Editing a minibinder against a Novosphingobium polyketide cyclase family protein

The binder covers a surface formed by one helix and several neighbouring loops of its target, a polyketide cyclase/dehydrase/lipid transport protein from Novosphingobium. Much of this surface is nonpolar, with a few polar and charged side chains among the rest. Every structure and every effect on binding described here comes from computation, not measurement.

The target sequence is: MSRAFHLGGALALAFTALPTQAEVKSADEAGFVTGGTQDIDASPAAVWSSLVKPAQWWDSAHTWSGKAANLSLDPRAGGCFCERLPGGGSTEHMRVIRADPGTQMILSGALGPLQTEPASGVLIIKLDATEGGSTLTWRYAASGLRGMKGTAIAGPVNTVMSLQFASLARVAASGGKAAPRRR

The starting minibinder, of 70 residues, is: QEELSDADQIKLEAFRRWFGPEFEEFLEEALEELRERKRERGEDPDEDLDDLSLEEIFNRAFELMREAQQ

The predicted pose of the binder on its target:
Amino acid sequence: MSRAFHLGGALALAFTALPTQAEVKSADEAGFVTGGTQDIDASPAAVWSSLVKPAQWWDSAHTWSGKAANLSLDPRAGGCFCERLPGGGSTEHMRVIRADPGTQMILSGALGPLQTEPASGVLIIKLDATEGGSTLTWRYAASGLRGMKGTAIAGPVNTVMSLQFASLARVAASGGKAAPRRR
Amino acid sequence: QEELSDADQIKLEAFRRWFGPEFEEFLEEALEELRERKRERGEDPDEDLDDLSLEEIFNRAFELMREAQQ
Repeated sequence: MSRAFHLGGALALAFTALPTQAEVKSADEAGFVTGGTQDIDASPAAVWSSLVKPAQWWDSAHTWSGKAANLSLDPRAGGCFCERLPGGGSTEHMRVIRADPGTQMILSGALGPLQTEPASGVLIIKLDATEGGSTLTWRYAASGLRGMKGTAIAGPVNTVMSLQFASLARVAASGGKAAPRRR
Repeated sequence: QEELSDADQIKLEAFRRWFGPEFEEFLEEALEELRERKRERGEDPDEDLDDLSLEEIFNRAFELMREAQQ
């Protein structure tokens, strides 16, 4: 309440959203590391409930099918973060290699367009309880790029991933309902 | 003239899909830069782009995209 009052309450950039930070941690010709932190006004259990339902928070523009509704995530080791495709097809974005409900998920895979690279990737998502809710920390590391330079693609990947986790934060804070689209 | 390999076609589709219309614009810009350089060298600008790898074209498109965001 006080923050909205200080910021004039009606400013488009003055929503009571918590600070976010995401950055390219390192990049070279063969790979990159990107990651960020997202404060979320929801308990770790509530964030986890939203996390395992990517259809509710993942941006449809960053999917193979054009529809986030085709996404699913099975939150157990060996589980799929997968997407249904037209014509009965499917694709695996990543595979869950560890899931500690309400605490941590680790996924393996060359996320998104990196699927067609001889590259490997690991996404680590951690949830920590705070007095105001949760802090989500995420880290995506990719390696094995050939021809594509990590220095060229790391920024665009960081941007896309940052938007996804910001969306998760909004959906989780609103009780799992889809957040309004952003421009 | 060489055709894109099956792997390159899949890669192109993946990048187009994931990065959407904004990437498509910069991909077209990167390709037009190549055509213009061929014209400046007296070469056929519409001939196959196989003297540059798909990855080099993608790297250039991302460079242009990053510049536009600054």

The binder's first helix lies against target Trp64, Pro113 and Val160, while its third helix meets the stretch from target Gly147 to Pro156. Each round edits the baseline, meaning the best design so far.

Round 1 changes binder Ile10 to Leu and Phe19 to Arg, both in the first helix. Ile10 only grazes target Thr116, whereas Phe19 rests among target Pro113, Ile153, Pro156 and Val160. The variant scores far below the baseline and is dropped. No reliable bound arrangement emerges. Burying a charge among nonpolar groups is the likeliest cause, although the two edits are not tested separately.

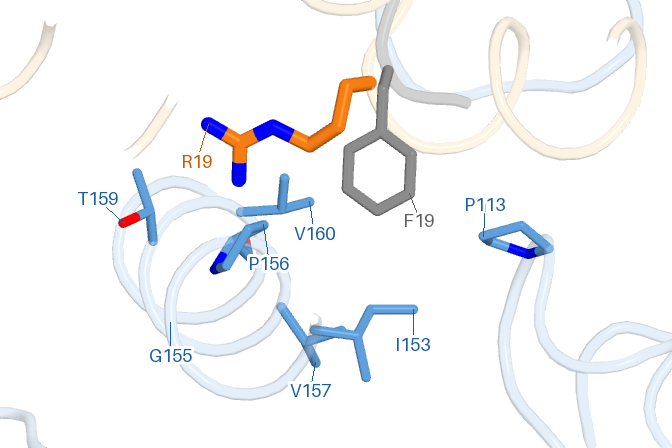
Binder Phe19 to Arg, laid onto the earlier pose near target Pro113, Pro156 and Val160, with the old side chain gray, the new one orange and target residues blue. In every panel, a dashed line is a polar contact in that particular model; the text follows the consensus of the predictions, so the two can differ.

Round 2 changes Phe58 to Gln in the binder's third helix, where the ring leans on target Met148. The edit is predicted to weaken binding and is set aside. The binder's placement becomes uncertain, perhaps because a polar amide is a poorer partner for methionine than an aromatic face.

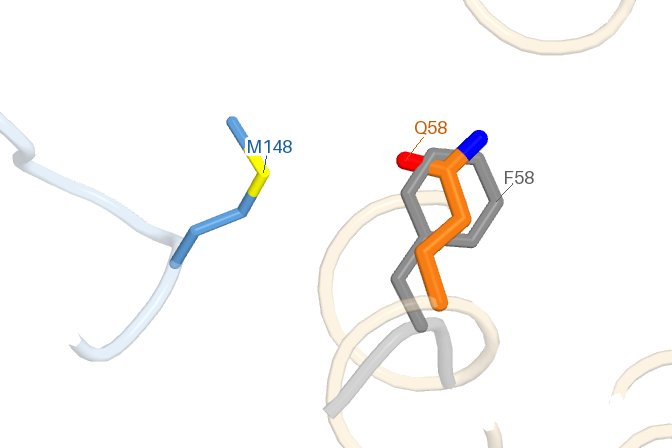
Binder Phe58 to Gln, beside target Met148.

In round 3, the edit is Ala14 to Gly, at a first-helix position that touches target Trp64 and Pro113. The variant scores about level with the baseline, which stays. Glycine only brushes those residues, but binder Glu13 now reaches target Trp64, and binder Trp18 gains a backbone hydrogen bond with target His62. A few other contacts lapse, so small gains and losses may cancel.

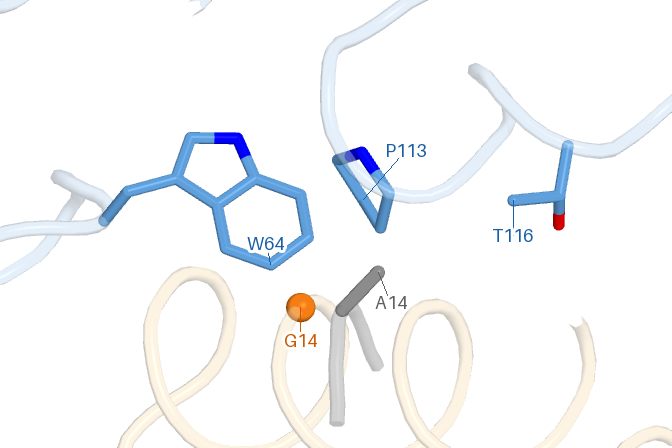
Binder Ala14 to Gly, with target Trp64, Pro113 and Thr116.

Round 4 changes Glu55 to Ser in the third helix. The glutamate lies against target Gly147 and Met148, close to the like charge of target Glu117. Predicted binding is essentially unchanged, and the edit is not kept. Serine touches only Gly147, so any relief from repulsion may be offset by losing Met148.

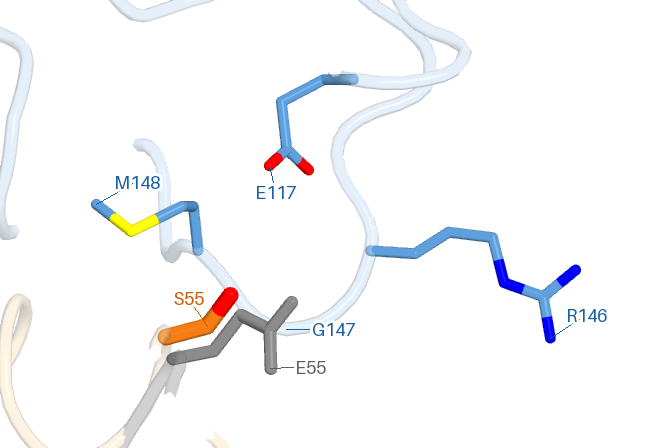
Binder Glu55 to Ser, with target Glu117, Gly147 and Met148.

Round 5 takes binder Arg17 to Tyr, replacing a first-helix side chain that rests on target Trp64. This design scores below the baseline, and arginine stays. The complex cannot be modelled with confidence, but a rigid ring may fit beside the tryptophan less easily than arginine's flexible arm.

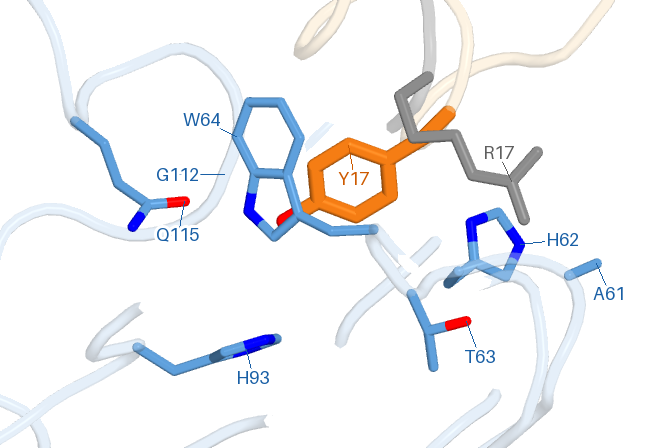
Binder Arg17 to Tyr, near target His62, Thr63 and Trp64.

Round 6 changes Phe62 to Tyr in the third helix, where the ring is surrounded by target Met148, Ala152, Ile153 and Pro156. The edit is predicted to weaken binding greatly and is discarded. No dependable pose remains. Since the only addition is a hydroxyl, this nonpolar site probably lacks either room or a hydrogen-bond partner for it.

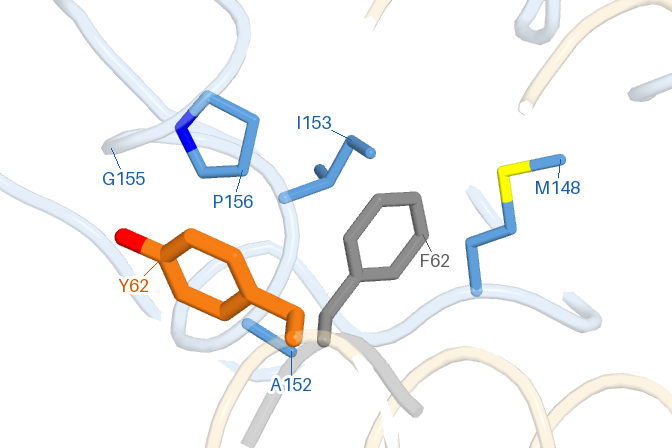
Binder Phe62 to Tyr, among target Met148, Ala152, Ile153 and Pro156.

Round 7 pairs binder Ile10 to Glu, at the light contact with target Thr116, with Phe62 to Ala, at the nonpolar site just described. The pair scores far below the baseline, and neither is retained. Again the binder has no trustworthy placement. Alanine would leave most of the ring's space empty, a plausible cause, though the new charge could also contribute.

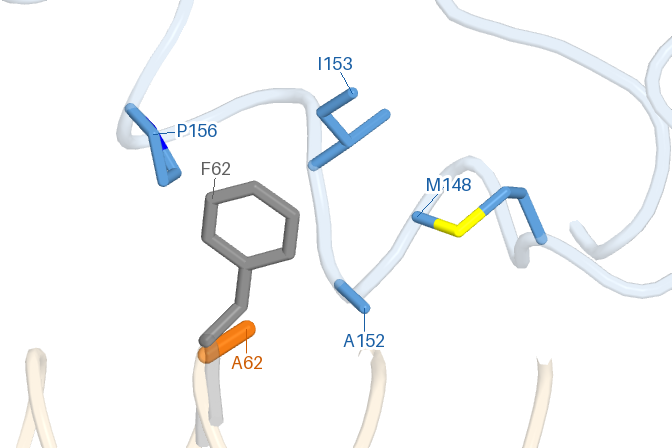
Binder Phe62 to Ala, laid onto the earlier pose near target Met148, Ala152, Ile153 and Pro156.

Round 8 changes Lys11 to Arg in the first helix, where lysine forms a salt bridge with target Glu117. The variant scores above the baseline and replaces it. Arg11 keeps the bridge and also lies against target Thr116, while binder Phe15 gains contact with Glu117. The broad guanidinium group seems to let one side chain supply both charge pairing and packing, outweighing some lost contacts elsewhere.

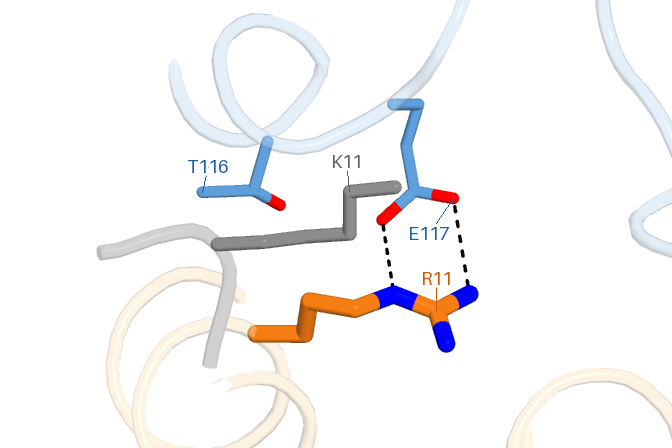
Binder Lys11 to Arg, with target Thr116 and Glu117.

Round 9 combines binder Phe19 to Leu with Arg66 to Tyr. In the baseline, Phe19 touches target Pro113, Pro156 and Val160, and Arg66, in the third helix, has no consistent partner. Together the edits are predicted to strengthen binding, and both are carried forward. Leu19 retains Pro156, Tyr66 settles on target Gly155 and Pro156, and binder Trp18 trades packing with target His62, Trp64 and His93 for Val157 and Met161. Aromatic rings often sit well on glycine and proline, but the gain cannot be assigned to either edit alone.

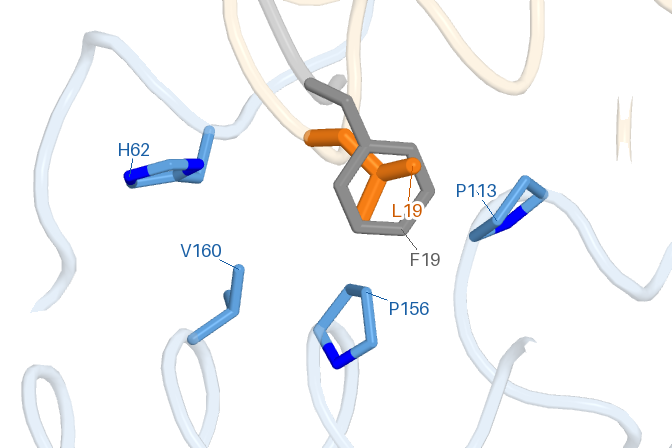
Binder Phe19 to Leu, with target Pro113, Pro156 and Val160.

Round 10 changes binder Arg11 to Gln and Glu55 to Met. Arg11 engages target Thr116 and Glu117, while Glu55 now touches only target Gly147. The result scores above the baseline and takes its place. Gln11 gives up the salt bridge but hydrogen-bonds to Thr116, and Met55 covers both Gly147 and Met148 of the target, although binder Phe58 loses Met148. A long, uncharged side chain plausibly suits this loop, but this round alone cannot separate the edits.

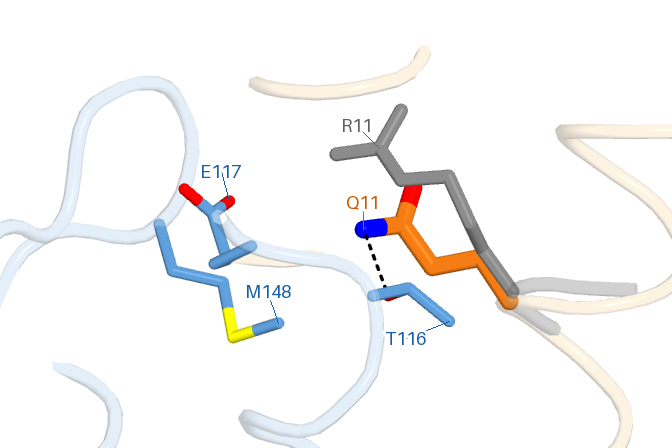
Binder Arg11 to Gln, with target Thr116, Glu117 and Met148.

Round 11 makes adjacent third-helix edits, Met65 to His and Tyr66 to Trp. Met65 just reaches target Pro156, and Tyr66 covers target Gly155 and Pro156. The combination is predicted to weaken binding sharply, so the baseline stands. With no reliable model of the complex, the cause is unclear: the larger ring may not fit, histidine may be too polar, or both.

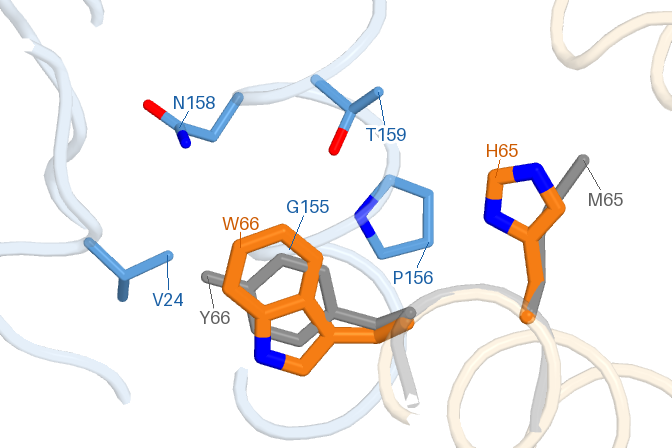
Binder Tyr66 to Trp and Met65 to His, near target Gly155, Pro156 and Thr159.

Round 12 changes binder Arg17 to Lys, at the contact with target Trp64. It scores below the baseline and is not adopted. Lysine still touches Trp64 and even hydrogen-bonds to its backbone, so the local contacts do not explain the result. Elsewhere, binder Gln11 leaves target Thr116 for Met148, and binder Trp18 loses target Trp58. Arginine may hold the first helix in position better than either lysine or tyrosine.

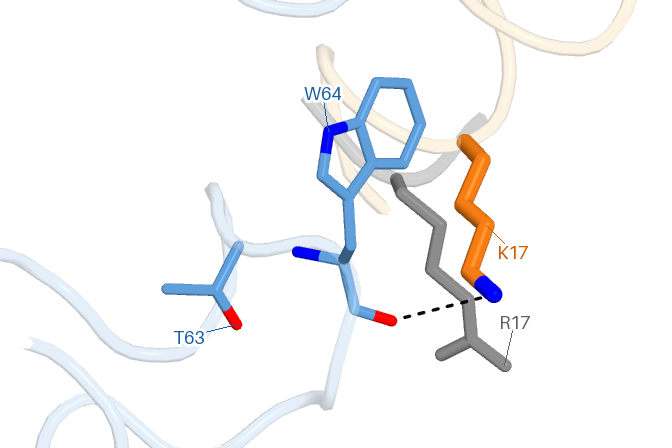
Binder Arg17 to Lys, with target Thr63 and Trp64.

Round 13 changes binder Gln11 to Arg, replacing the amide that hydrogen-bonds to target Thr116. The edit is predicted to strengthen binding and enters the baseline. Arg11 lies against Thr116 and restores the salt bridge to target Glu117, the probable source of the gain, while binder Trp18 regains target Trp64. This design differs from that of round 9 only by Met55, so the methionine appears to have driven round 10 despite the glutamine.

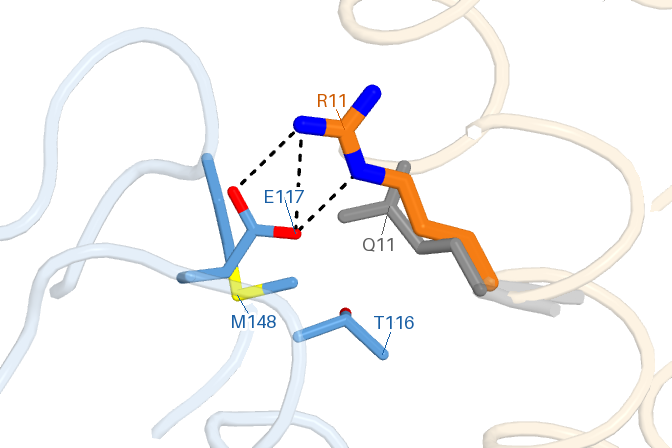
Binder Gln11 to Arg, with target Thr116, Glu117 and Met148.

In round 14, the edit is binder Met65 to Trp, at the glancing contact with target Pro156. The variant scores below the baseline, and methionine stays. Tryptophan reaches target Pro156 and Thr159, but binder Gln69 loses its hydrogen bond to Thr159, and binder Trp18 and Leu19 lose target Trp64 and Pro113, respectively. The added bulk seems to win local contact at the expense of the wider fit.

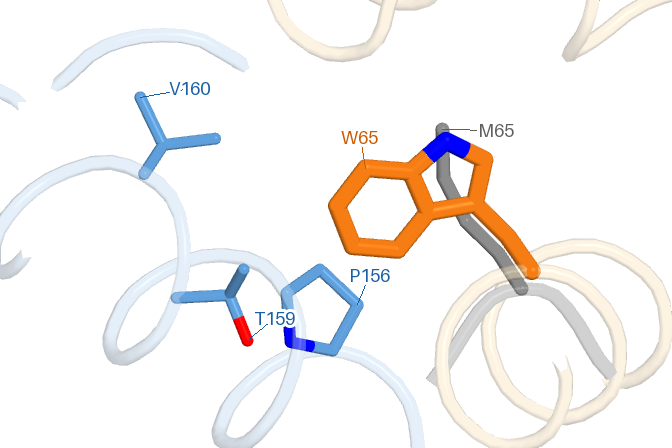
Binder Met65 to Trp, with target Pro156, Thr159 and Val160.

Round 15 combines binder Trp18 to Phe with Met55 to Asp. Trp18 extends from the first helix among target Trp58, Trp64, Gly112, Pro113, Val157, Val160 and Met161, and Met55 covers target Gly147 and Met148. The pair is predicted to weaken binding and is dropped. Phe18 keeps the backbone hydrogen bond with target His62 and gains Leu111, but loses Gly112 and both tryptophans. Asp55 no longer reaches Met148. Either smaller side chain could account for the decline through lost packing.

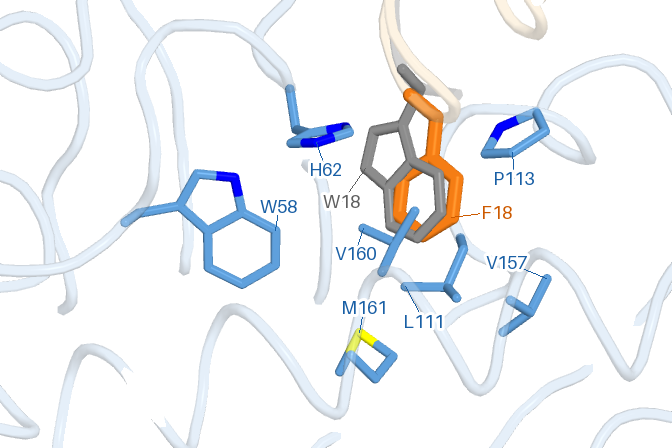
Binder Trp18 to Phe, among target Trp58, His62, Leu111, Pro113 and Val160.

The best design is therefore that of round 13, which scores far above the start and has a confidently predicted interface. It carries Lys11 to Arg, Phe19 to Leu, Glu55 to Met and Arg66 to Tyr.

Its sequence is: QEELSDADQIRLEAFRRWLGPEFEEFLEEALEELRERKRERGEDPDEDLDDLSLMEIFNRAFELMYEAQQ

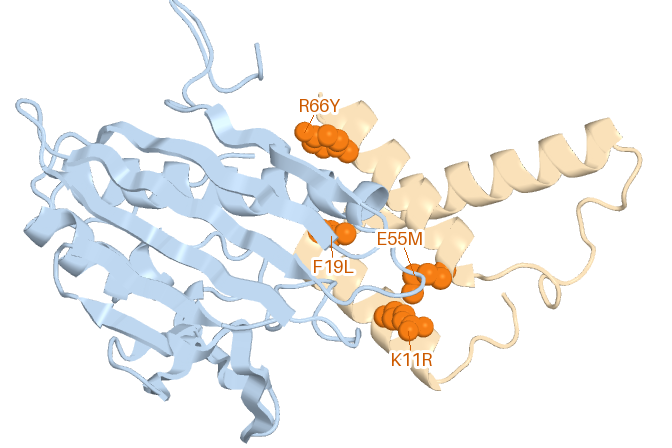
The whole final complex, with the target pale blue, the binder pale orange and the side chains that differ from the start as orange spheres.

The predictions favor a binder built around two aromatic anchors: Trp18 in the nonpolar site between the target's loops and helix, and Phe62 against target Met148, Ala152 and Ile153. Around them, they favor arginine at binder position 11 to pair with target Glu117, arginine at 17 beside target Trp64, and methionine at 55 over target Gly147 and Met148. Leucine at 19 and tyrosine at 66 are favored as a pair around target Pro156. Binder Asn59 hydrogen-bonds to the target backbone at Gly147 and Lys149, although no edit tests its importance.

The predictions disfavor a hydroxyl on the ring at binder position 62, glutamine in place of Phe58, lysine or tyrosine at 17, and tryptophan at 65. Less certainly, because these edits come in pairs, they also disfavor a charge at 19, smaller anchors at 18 or 62, aspartate at 55, and histidine at 65 with tryptophan at 66.